# Side-chain swaps in a nanobody against ribosomal protein eS27

The target is small ribosomal subunit protein eS27 from Caenorhabditis elegans.

Target sequence: PLAVDLLHPEPQREIRCHKLKRLVQHPNSYFMDVKCSGCFKISTVFSHATTVVVCVGCNTVLCQPTRGKAKLTEGCSFRKKQ

Starting nanobody, numbered sequentially along the chain: DVQLVESGGGLVQPGGSLRLSCAASGRISIIYTMGWFRQAPGKEREFIGAIRLSTGKLYYALSEYGRFTISRDNSKNTLYLQMNSLRPEDTAVYYCAAMRPAVSPDDFPDDYWGQGTLVTVSS

In silico complex, binder last:
Amino acid sequence: PLAVDLLHPEPQREIRCHKLKRLVQHPNSYFMDVKCSGCFKISTVFSHATTVVVCVGCNTVLCQPTRGKAKLTEGCSFRKKQ
Amino acid sequence: DVQLVESGGGLVQPGGSLRLSCAASGRISIIYTMGWFRQAPGKEREFIGAIRLSTGKLYYALSEYGRFTISRDNSKNTLYLQMNSLRPEDTAVYYCAAMRPAVSPDDFPDDYWGQGTLVTVSS
């Protein structure tokens, strides 16, 4: 029956696509040292961090995740690690 | 360059109060954050708190529970640390520090540090 085919979208495919995207590493990713704008402490942060990263000394937000590179809090300095 | 000079340290009894001062001189127009640290013998340096000079925003260590207050005198470029209800555990060398902003994305400027002032809390 033609009507049955129209009623079954494939949510299964969407789930599998999400797993494949999670397994692919971010191209051009790196680790960086980030100096906290408030307490002077330096933390190592992944360039594509997926969670909010806070300073261990004063709990100031260091960066927030985006779809690509994490966005550093205004005033923080950073330097790529070699 | 920037020079930081701490003063006001000394011997104080438990329960007492003390106000530390940090005078900044030299190229002070480049400083955007000033703060206080301390280091007890045999321990790592500990952050106390800081102030962003342009906004007055205060940052205190997570371990700070309101006995210490940071303030400043804009006219003299002086940072203060008011310490109340002092305890023997507060005995340490207290340091003033300053930070300038990075001028480019790969600029990682050195901090400026004072020589420290000793605070001893003892009967």
């Amino acid at each position: 029956p033609l009507a049955v085919d129209l009623l079954h979208p494939e949510p299964q495919r969407e789930i599998r696509c999400h797993k494949l995207k999670r397994l692919v590493q971010h191209p051009n990713s790196y680790f960086m040292d980030v100096k906290c704008s408030g307490c002077f402490k330096i933390s190592t942060v992944f360039s594509h961090a997926t969670t909010v990263v806070v300073c261990v000394g004063c709990n100031t937000v260091l960066c927030q995740p985006t779809r690509g590179k994490a966005k550093l809090t205004e005033g923080c300095s950073f330097r790529k690690k070699q | 360059d920037v020079q930081l000079v701490e003063s006001g340290g000394g011997l104080v009894q438990p329960g007492g109060s003390l106000r530390l001062s940090c005078a900044a001189s030299g190229r002070i127009s480049i400083i955007y954050t000033m703060g206080w640290f301390r280091q007890a013998p045999g321990k790592e340096r500990e952050f106390i708190g800081a102030i962003r000079l342009s906004t007055g925003k205060l940052y205190y260590a997570l371990s700070e529970y309101g006995r210490f207050t940071i303030s400043r005198d804009n006219s003299k470029n002086t940072l203060y640390l008011q310490m109340n209800s002092l305890r023997p555990e507060d005995t340490a060398v207290y340091y003033c520090a300053a930070m300038r902003p990075a001028v480019s994305p790969d600029d990682f400027p050195d901090d400026y540090w004072g020589q420290g002032t000793l605070v001893t809390v003892s009967s």

Every structure and binding outcome described here is a computational prediction, not a measurement.

## Design 1: Met99→Pro, Asp107→Glu, Phe108→Leu

I'd call Met99→Pro, Asp107→Glu and Phe108→Leu together neutral for predicted binding. All three sit in CDR3, the binder's third recognition loop. Neither this variant nor the starting nanobody can be placed reliably on the target, so there are no trustworthy contacts to compare. The starting sequence remains the working design, the one on which the next swaps are made.

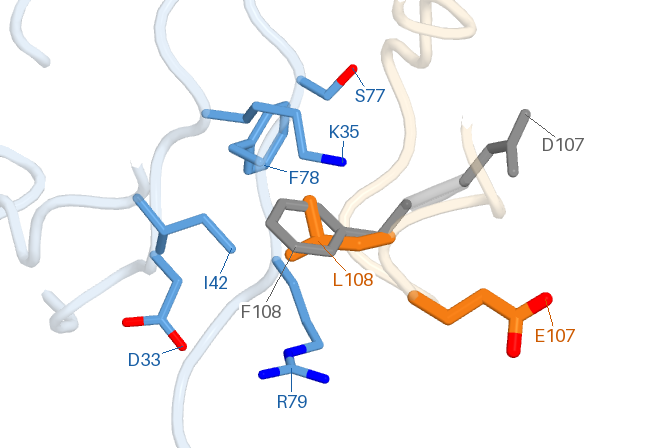
Phe108→Leu and Asp107→Glu, with old side chains in gray, new ones in orange, and target residues including Ile42, Phe78 and Arg79 in blue. Each close-up shows one of several predicted models, with close polar atoms joined by dashes; the text counts only contacts that most of the models share.

## Design 2: Arg52→Asn, Tyr59→Gln, Ala97→Glu

The binder is altered by Arg52→Asn and Tyr59→Gln in CDR2 and Ala97→Glu in CDR3. Its predicted grip on the target loosens. The swaps remove a positive charge and an aromatic ring and add an acid, but without a dependable model of the complex we cannot say which matters. They are dropped.

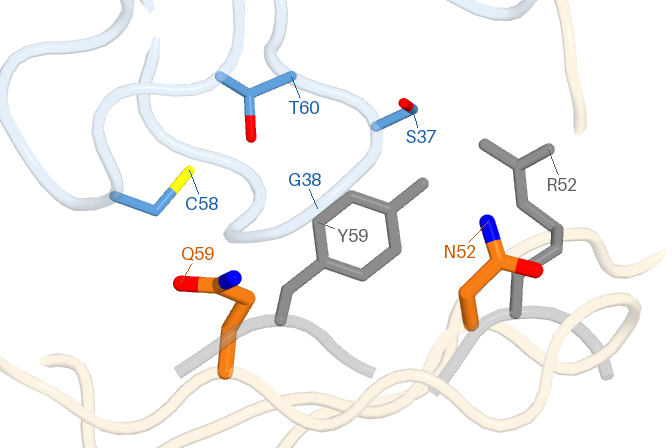
Tyr59→Gln and Arg52→Asn, shown with target Ser37, Gly38, Cys58 and Thr60.

## Design 3: Ala98→Ile, Phe108→Trp, Pro109→Trp

Predicted affinity following Ala98→Ile, Phe108→Trp and Pro109→Trp turns out lower. Each swap adds hydrophobic bulk to CDR3, which generally pays only when a matching surface can receive it. The binder still finds no convincing position, and the working design stays as it is.

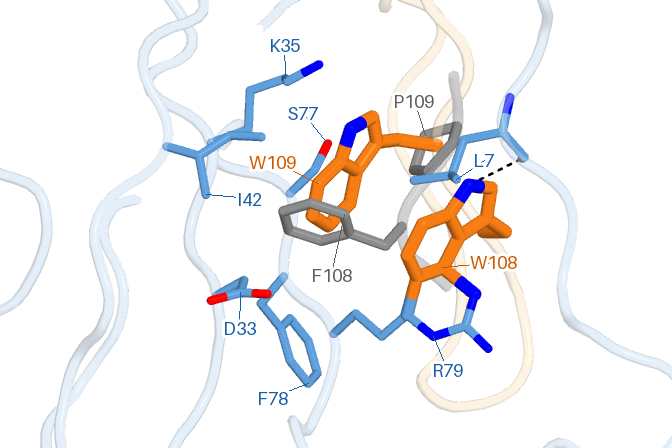
Phe108→Trp and Pro109→Trp, with the old binder laid onto the new pose and target residues including Lys35, Ile42 and Phe78.

## Design 4: Met99→Asn, Ala102→Ser, Pro109→Phe

Bearing Met99→Asn, Ala102→Ser and Pro109→Phe, the binder is predicted to bind with about the same strength. CDR3 becomes more polar at two positions and aromatic at another, yet its placement on the target remains uncertain. The swaps are not kept.

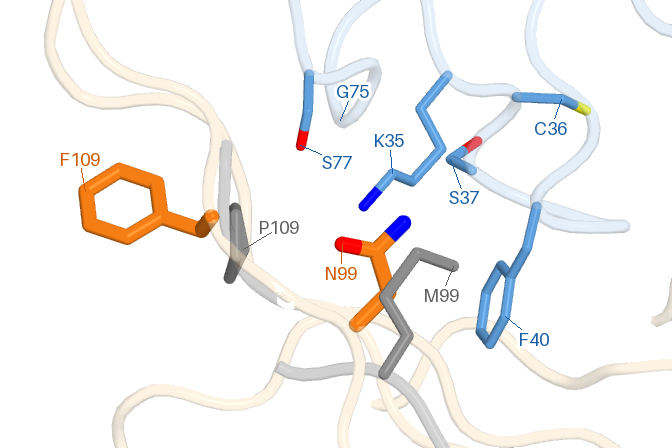
Met99→Asn and Pro109→Phe, with target residues including Lys35, Ser37, Phe40 and Ser77.

## Design 5: Thr33→Ile, Pro105→Arg, Asp111→Phe

With Thr33→Ile, Pro105→Arg and Asp111→Phe, predicted binding weakens. CDR1 loses a hydroxyl group, and CDR3 becomes less negative. The modelled complex is too uncertain to supply a reason, and we stay with the starting sequence.

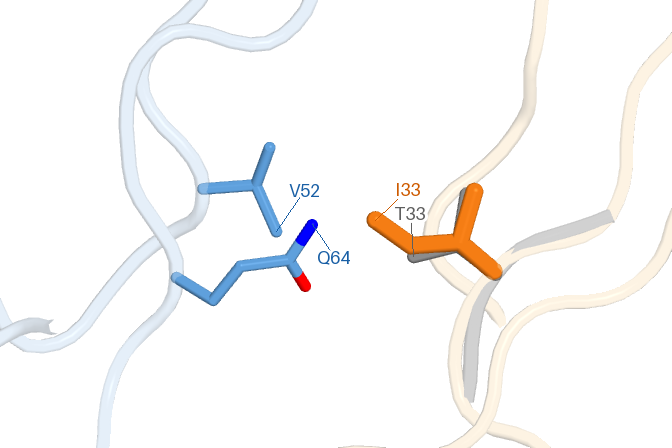
Thr33→Ile and target Val52 and Gln64, with the old binder superimposed on the new pose.

## Design 6: Asp106→Gly, Asp107→Glu, Phe108→Leu

I'd call Asp106→Gly, Asp107→Glu and Phe108→Leu a winning set for predicted binding. The binder now takes up a credible position, with CDR3 against a target strand. Its Leu108 nestles against target Ile42, Ser77, Phe78 and Arg79, its Glu107 forms a backbone-to-backbone hydrogen bond with Phe78, and its Gly106 grazes Phe78 and Arg79.

Design 1 shares two of these swaps and gains nothing. Flexible glycine may let the loop settle here, or Pro99 may cancel the benefit there. This becomes the working design.

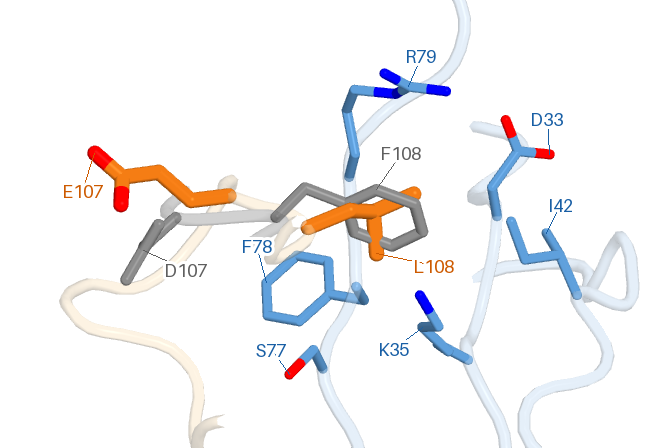
Phe108→Leu and Asp107→Glu, with target residues including Ile42, Ser77, Phe78 and Arg79.

## Design 7: Tyr32→Leu, Gly106→Arg, Glu107→Asp

The binder is altered by Tyr32→Leu, Gly106→Arg and Glu107→Asp. Its modelled grip tightens. Binder position 107 trades its backbone bond with target Phe78 for a salt bridge to target Arg79, which the new Arg106 only brushes. In CDR1, Leu32 gives up the tyrosine's contact with target Gly75. Elsewhere, target Ser37 gains a hydrogen bond from binder Tyr59 and loses touch with binder Met99.

The salt bridge is a plausible source of the gain, although no swap is tested alone. All three pass into the working design.

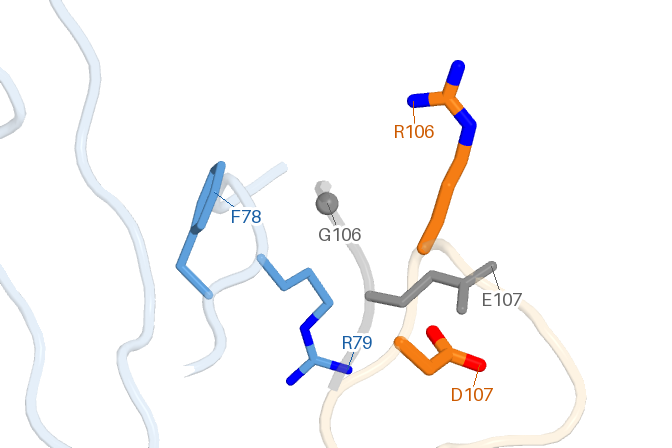
Glu107→Asp and Gly106→Arg, shown with target Phe78 and Arg79.

## Design 8: Pro105→Glu, Arg106→Gly, Asp111→Asn

Computed affinity following Pro105→Glu, Arg106→Gly and Asp111→Asn turns out lower. Binder Asp111 forms a salt bridge with target Lys35 and rests against target Phe40. Asparagine keeps the ring contact but, being uncharged, offers the lysine only a hydrogen bond. Binder Leu108 also slips off target Ser77, while binder positions 105 and 106 touch little or nothing either way. Either loss could contribute, and the swaps are set aside.

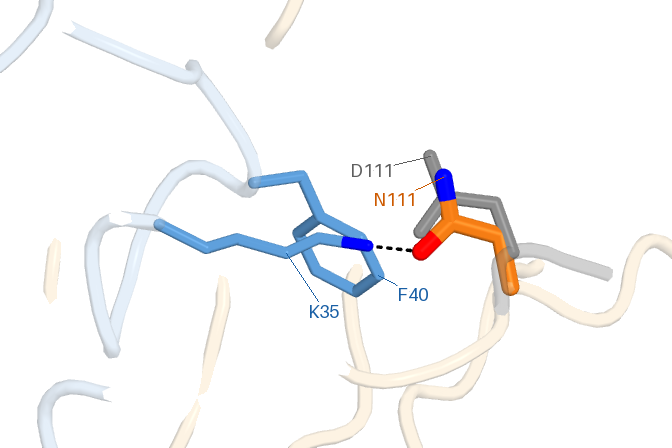
Asp111→Asn, shown with target Lys35 and Phe40.

## Design 9: Arg106→Gly, Asp107→Glu, Asp111→Asn

Bearing Arg106→Gly, Asp107→Glu and Asp111→Asn, the binder is expected to bind less strongly. The salt bridges to target Arg79 and Lys35 both disappear: the longer Glu107 merely skims target Phe78 and Arg79, and Asn111 hydrogen-bonds to the lysine while losing target Phe40. Binder Met99 regains target Ser37, but binder Leu108 leaves Ser77. Lost charge pairing is a reasonable explanation. Design 7 remains the working design.

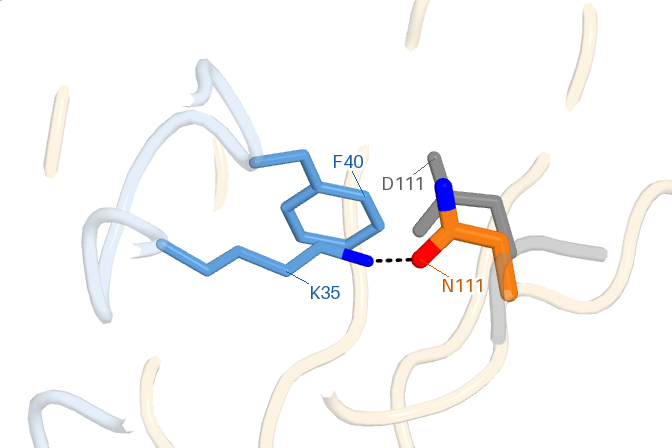
The binder's Asp111→Asn swap beside target Lys35 and Phe40.

## Design 10: Met99→Asp, Pro105→Asp, Arg106→Tyr, Leu108→Phe

With Met99→Asp, Pro105→Asp, Arg106→Tyr and Leu108→Phe, predicted binding weakens sharply, and the binder no longer docks reliably. In the working design, Met99 lies against target Lys35 and Phe40, while Leu108 fits among target Asp33, Ile42 and Ser77 to Arg79. A short acid and a rigid ring may be poor substitutes for these pliable nonpolar side chains. None of the four swaps is retained.

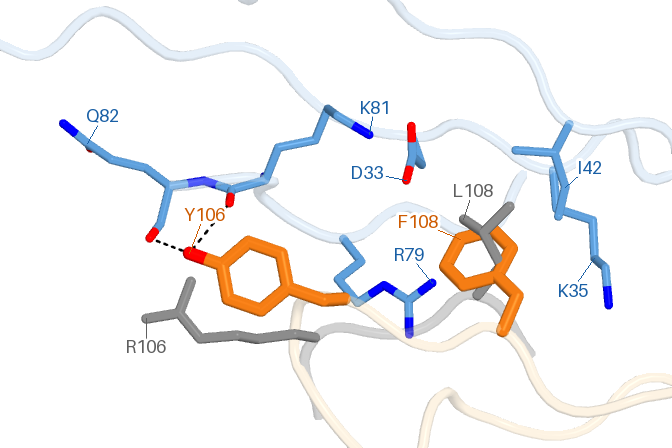
Leu108→Phe and Arg106→Tyr, with the old binder laid onto the new pose and target residues including Asp33, Ile42 and Arg79.

## Design 11: Arg52→Tyr, Ala98→Ile, Arg106→Trp, Asp107→Thr

I'd call Arg52→Tyr, Ala98→Ile, Arg106→Trp and Asp107→Thr a heavy loser for predicted binding. The new complex is too uncertain to read, so we reason from the old one. There, binder Arg52 hydrogen-bonds to the backbone of target Gly75, binder Asp107 pairs with Arg79, and binder Ala98 just reaches Phe40. Threonine cannot keep the charge pair, and the bulky replacements may not fit. The working design is unchanged.

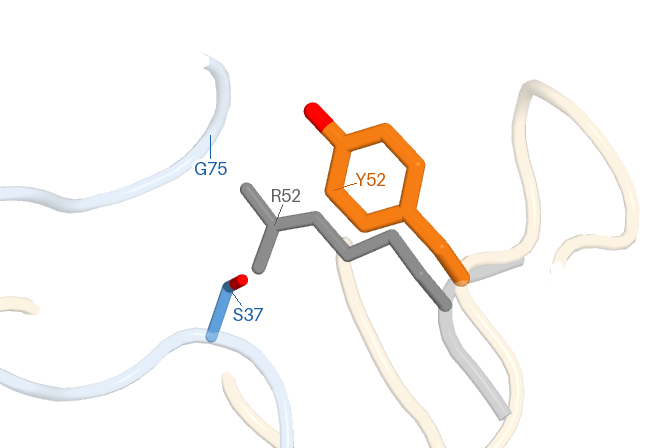
Arg52→Tyr, shown with target Ser37 and Gly75.

## Design 12: Pro105→Glu, Pro109→Ala, Asp111→Asn

The binder is altered by Pro105→Glu, Pro109→Ala and Asp111→Asn. Its predicted grip loosens. Ala109 loses proline's packing against target Lys35 and Ser77, although its backbone keeps a hydrogen bond to the first and adds one to the second. Asn111 again forfeits the salt bridge to target Lys35, and binder Leu108 loses Ser77.

Binder Arg52 picks up a salt bridge and other contacts with target Glu74, but the gains apparently do not cover the losses. We keep design 7.

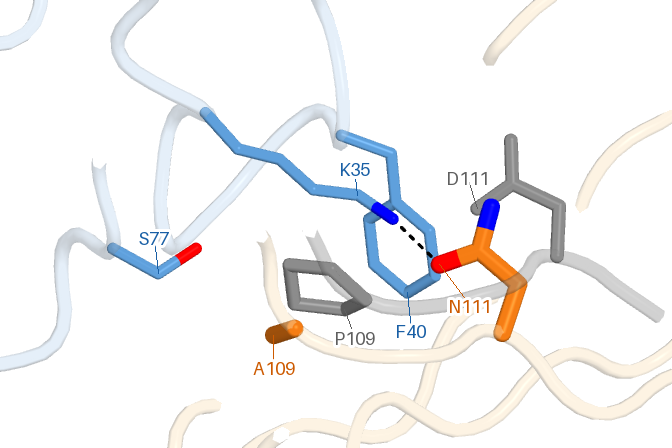
Pro109→Ala and Asp111→Asn, shown with target Lys35, Phe40 and Ser77.

## Design 13: Thr33→Ser, Tyr59→Asn, Met99→Val

Predicted affinity following Thr33→Ser, Tyr59→Asn and Met99→Val turns out far lower, with no dependable binding position left. In the working design, Thr33 hydrogen-bonds to the backbone of target Ser37 and touches Gly38 and Phe40. Binder Tyr59 also bonds to Ser37 and covers target Gly38 and Thr60, while binder Met99 meets Lys35 and Phe40.

Every swap shrinks a side chain around the same target loop, probably leaving it poorly enclosed. All are discarded.

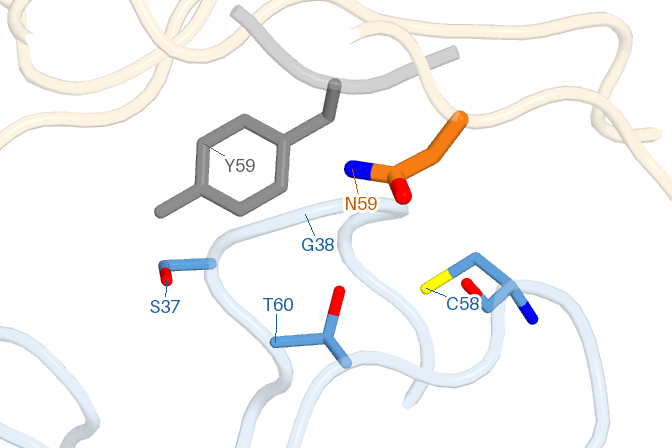
Tyr59→Asn, shown with target Ser37, Gly38, Cys58 and Thr60.

## Design 14: Pro101→Ile, Arg106→Gly, Pro109→Ala, Asp111→Asn

Bearing Pro101→Ile, Arg106→Gly, Pro109→Ala and Asp111→Asn, the binder is predicted to bind more strongly. Ala109, which has the backbone NH that proline lacks, makes main-chain hydrogen bonds to target Lys35 and Ser77. Asn111 replaces the salt bridge to that lysine with a hydrogen bond. Binder Asp107 gains a backbone pairing with target Phe78, and binder Leu32 and Met99 reach target Gly75 and Ser37, respectively. In exchange, binder Tyr59 loses its bond to Ser37, and binder Leu108 leaves Ile42 and Ser77.

The contacts do not fully explain this result. Three of the swaps appear in earlier losing designs, and the fourth, Ile101, makes no lasting contact with the target. Perhaps removing two prolines and adding a glycine lets CDR3 lie better along the target strand. The whole set enters the working design.

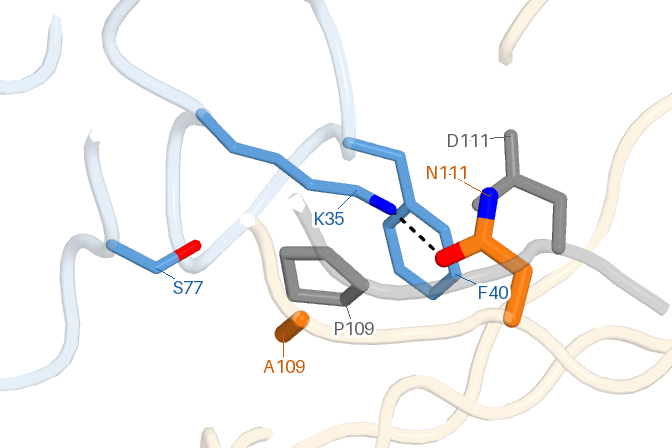
The binder's Pro109→Ala and Asp111→Asn swaps beside target Lys35, Phe40 and Ser77.

## Design 15: Met99→Tyr, Gly106→Asp, Leu108→Phe, Ala109→Pro

With Met99→Tyr, Gly106→Asp, Leu108→Phe and Ala109→Pro, modelled binding weakens greatly, and the binder's placement becomes unreliable. Three swaps restore starting residues in the stretch that meets target Ser77 to Arg79. The other puts a ring where methionine fits against target Lys35, Ser37 and Phe40. A stiffer, bulkier loop may be unable to follow this surface. Design 14 stays the working design.

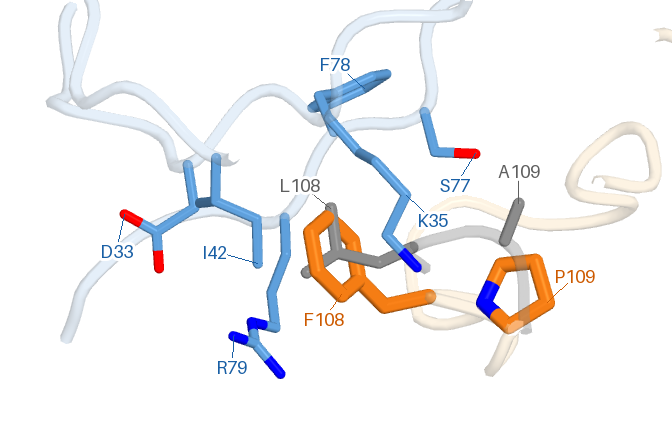
Leu108→Phe and Ala109→Pro, with target residues including Lys35, Ile42, Ser77 and Phe78.

## Design 16: Ser29→Phe, Met99→Arg, Leu108→Phe, Asn111→Asp

I'd call Ser29→Phe, Met99→Arg, Leu108→Phe and Asn111→Asp a loser for predicted binding, by a wide margin. Arg99 still lies against target Phe40 and bonds to the backbone of Cys36, but it brings a positive charge close to target Lys35. Asp111 does not recover its salt bridge to that lysine, and binder position 29 stays off the target.

Phe108 touches more than leucine does, adding target Asp33, Lys35 and Ile42. Meanwhile, the binder's framework loses ground: Phe47 parts from target Gly38, and Leu62 loses its backbone bond to target Gly57 and its contact with Cys58. Repulsion or crowding may be shifting the whole binder. The swaps are rejected.

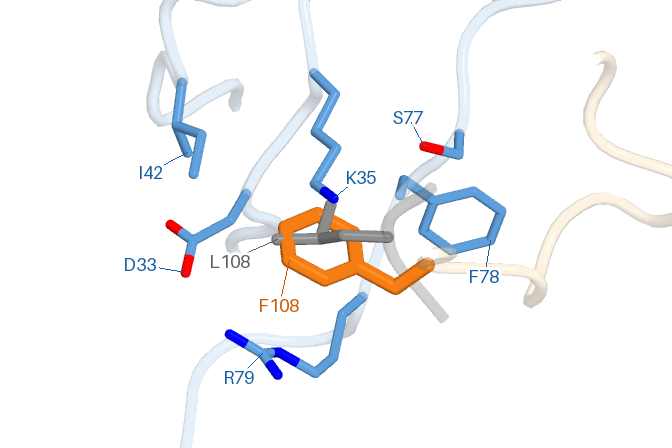
Leu108→Phe, with target residues including Asp33, Lys35, Ile42, Phe78 and Arg79.

## Design 17: Ile28→Thr, Ser29→Phe, Asp107→Glu

The binder is altered by Ile28→Thr, Ser29→Phe and Asp107→Glu. Its predicted grip stays about as it was. Neither CDR1 position engages the target consistently, before or after. Glu107 keeps the backbone bond to target Phe78, which does not directly involve its side chain, and binder Phe47 loses target Gly38 at little apparent cost. The swaps are not carried forward.

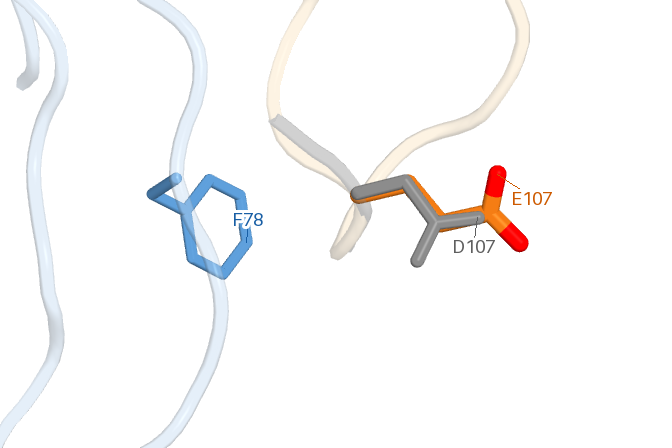
Asp107→Glu, shown with target Phe78.

## The final design and what the target wants

Design 14 is the best overall. It differs from the start by Tyr32→Leu, Pro101→Ile, Asp106→Gly, Phe108→Leu, Pro109→Ala and Asp111→Asn. Its predicted binding is far better, although the modelled interface is only moderately certain.

Final sequence: DVQLVESGGGLVQPGGSLRLSCAASGRISIILTMGWFRQAPGKEREFIGAIRLSTGKLYYALSEYGRFTISRDNSKNTLYLQMNSLRPEDTAVYYCAAMRIAVSPGDLADNYWGQGTLVTVSS

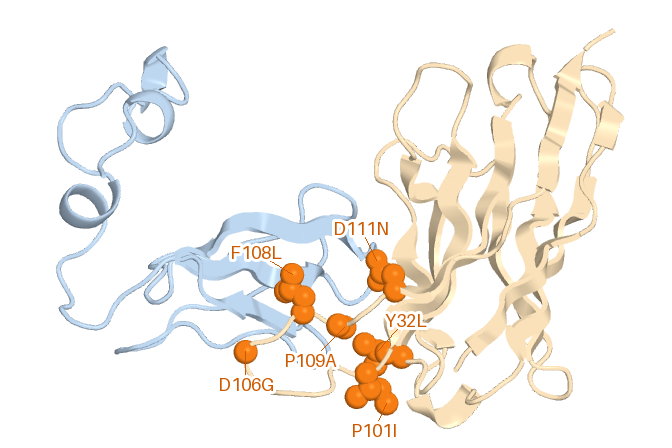
The final complex, with the target in pale blue, the binder in pale orange and side chains that differ from the start as orange spheres.

The predictions favor a CDR3 whose backbone can hydrogen-bond to target Lys35, Ser77 and Phe78. In the best binder, this stretch has flexible Gly106, an acid at 107, aliphatic Leu108 and small Ala109. Aspartate and glutamate both appear acceptable at 107 in that setting. Binder position 111 offers Lys35 a polar partner, but asparagine accompanies a gain only in the combination of design 14.

Around target Ser37 to Phe40, the predictions favor close, largely nonpolar packing. Binder Thr33, Phe37, Ala97, Met99 and Asn111 surround target Phe40, while binder Phe47 and Tyr59 cover target Gly38. Framework Leu62 extends the interface to the target loop at Gly57 to Asn59.

The predictions disfavor an aromatic ring at binder position 108, replacing Met99 once the interface has formed, and shrinking Thr33, Tyr59 and Met99 together. Because every design changes several residues, these preferences are better supported as combinations than as rules for single positions.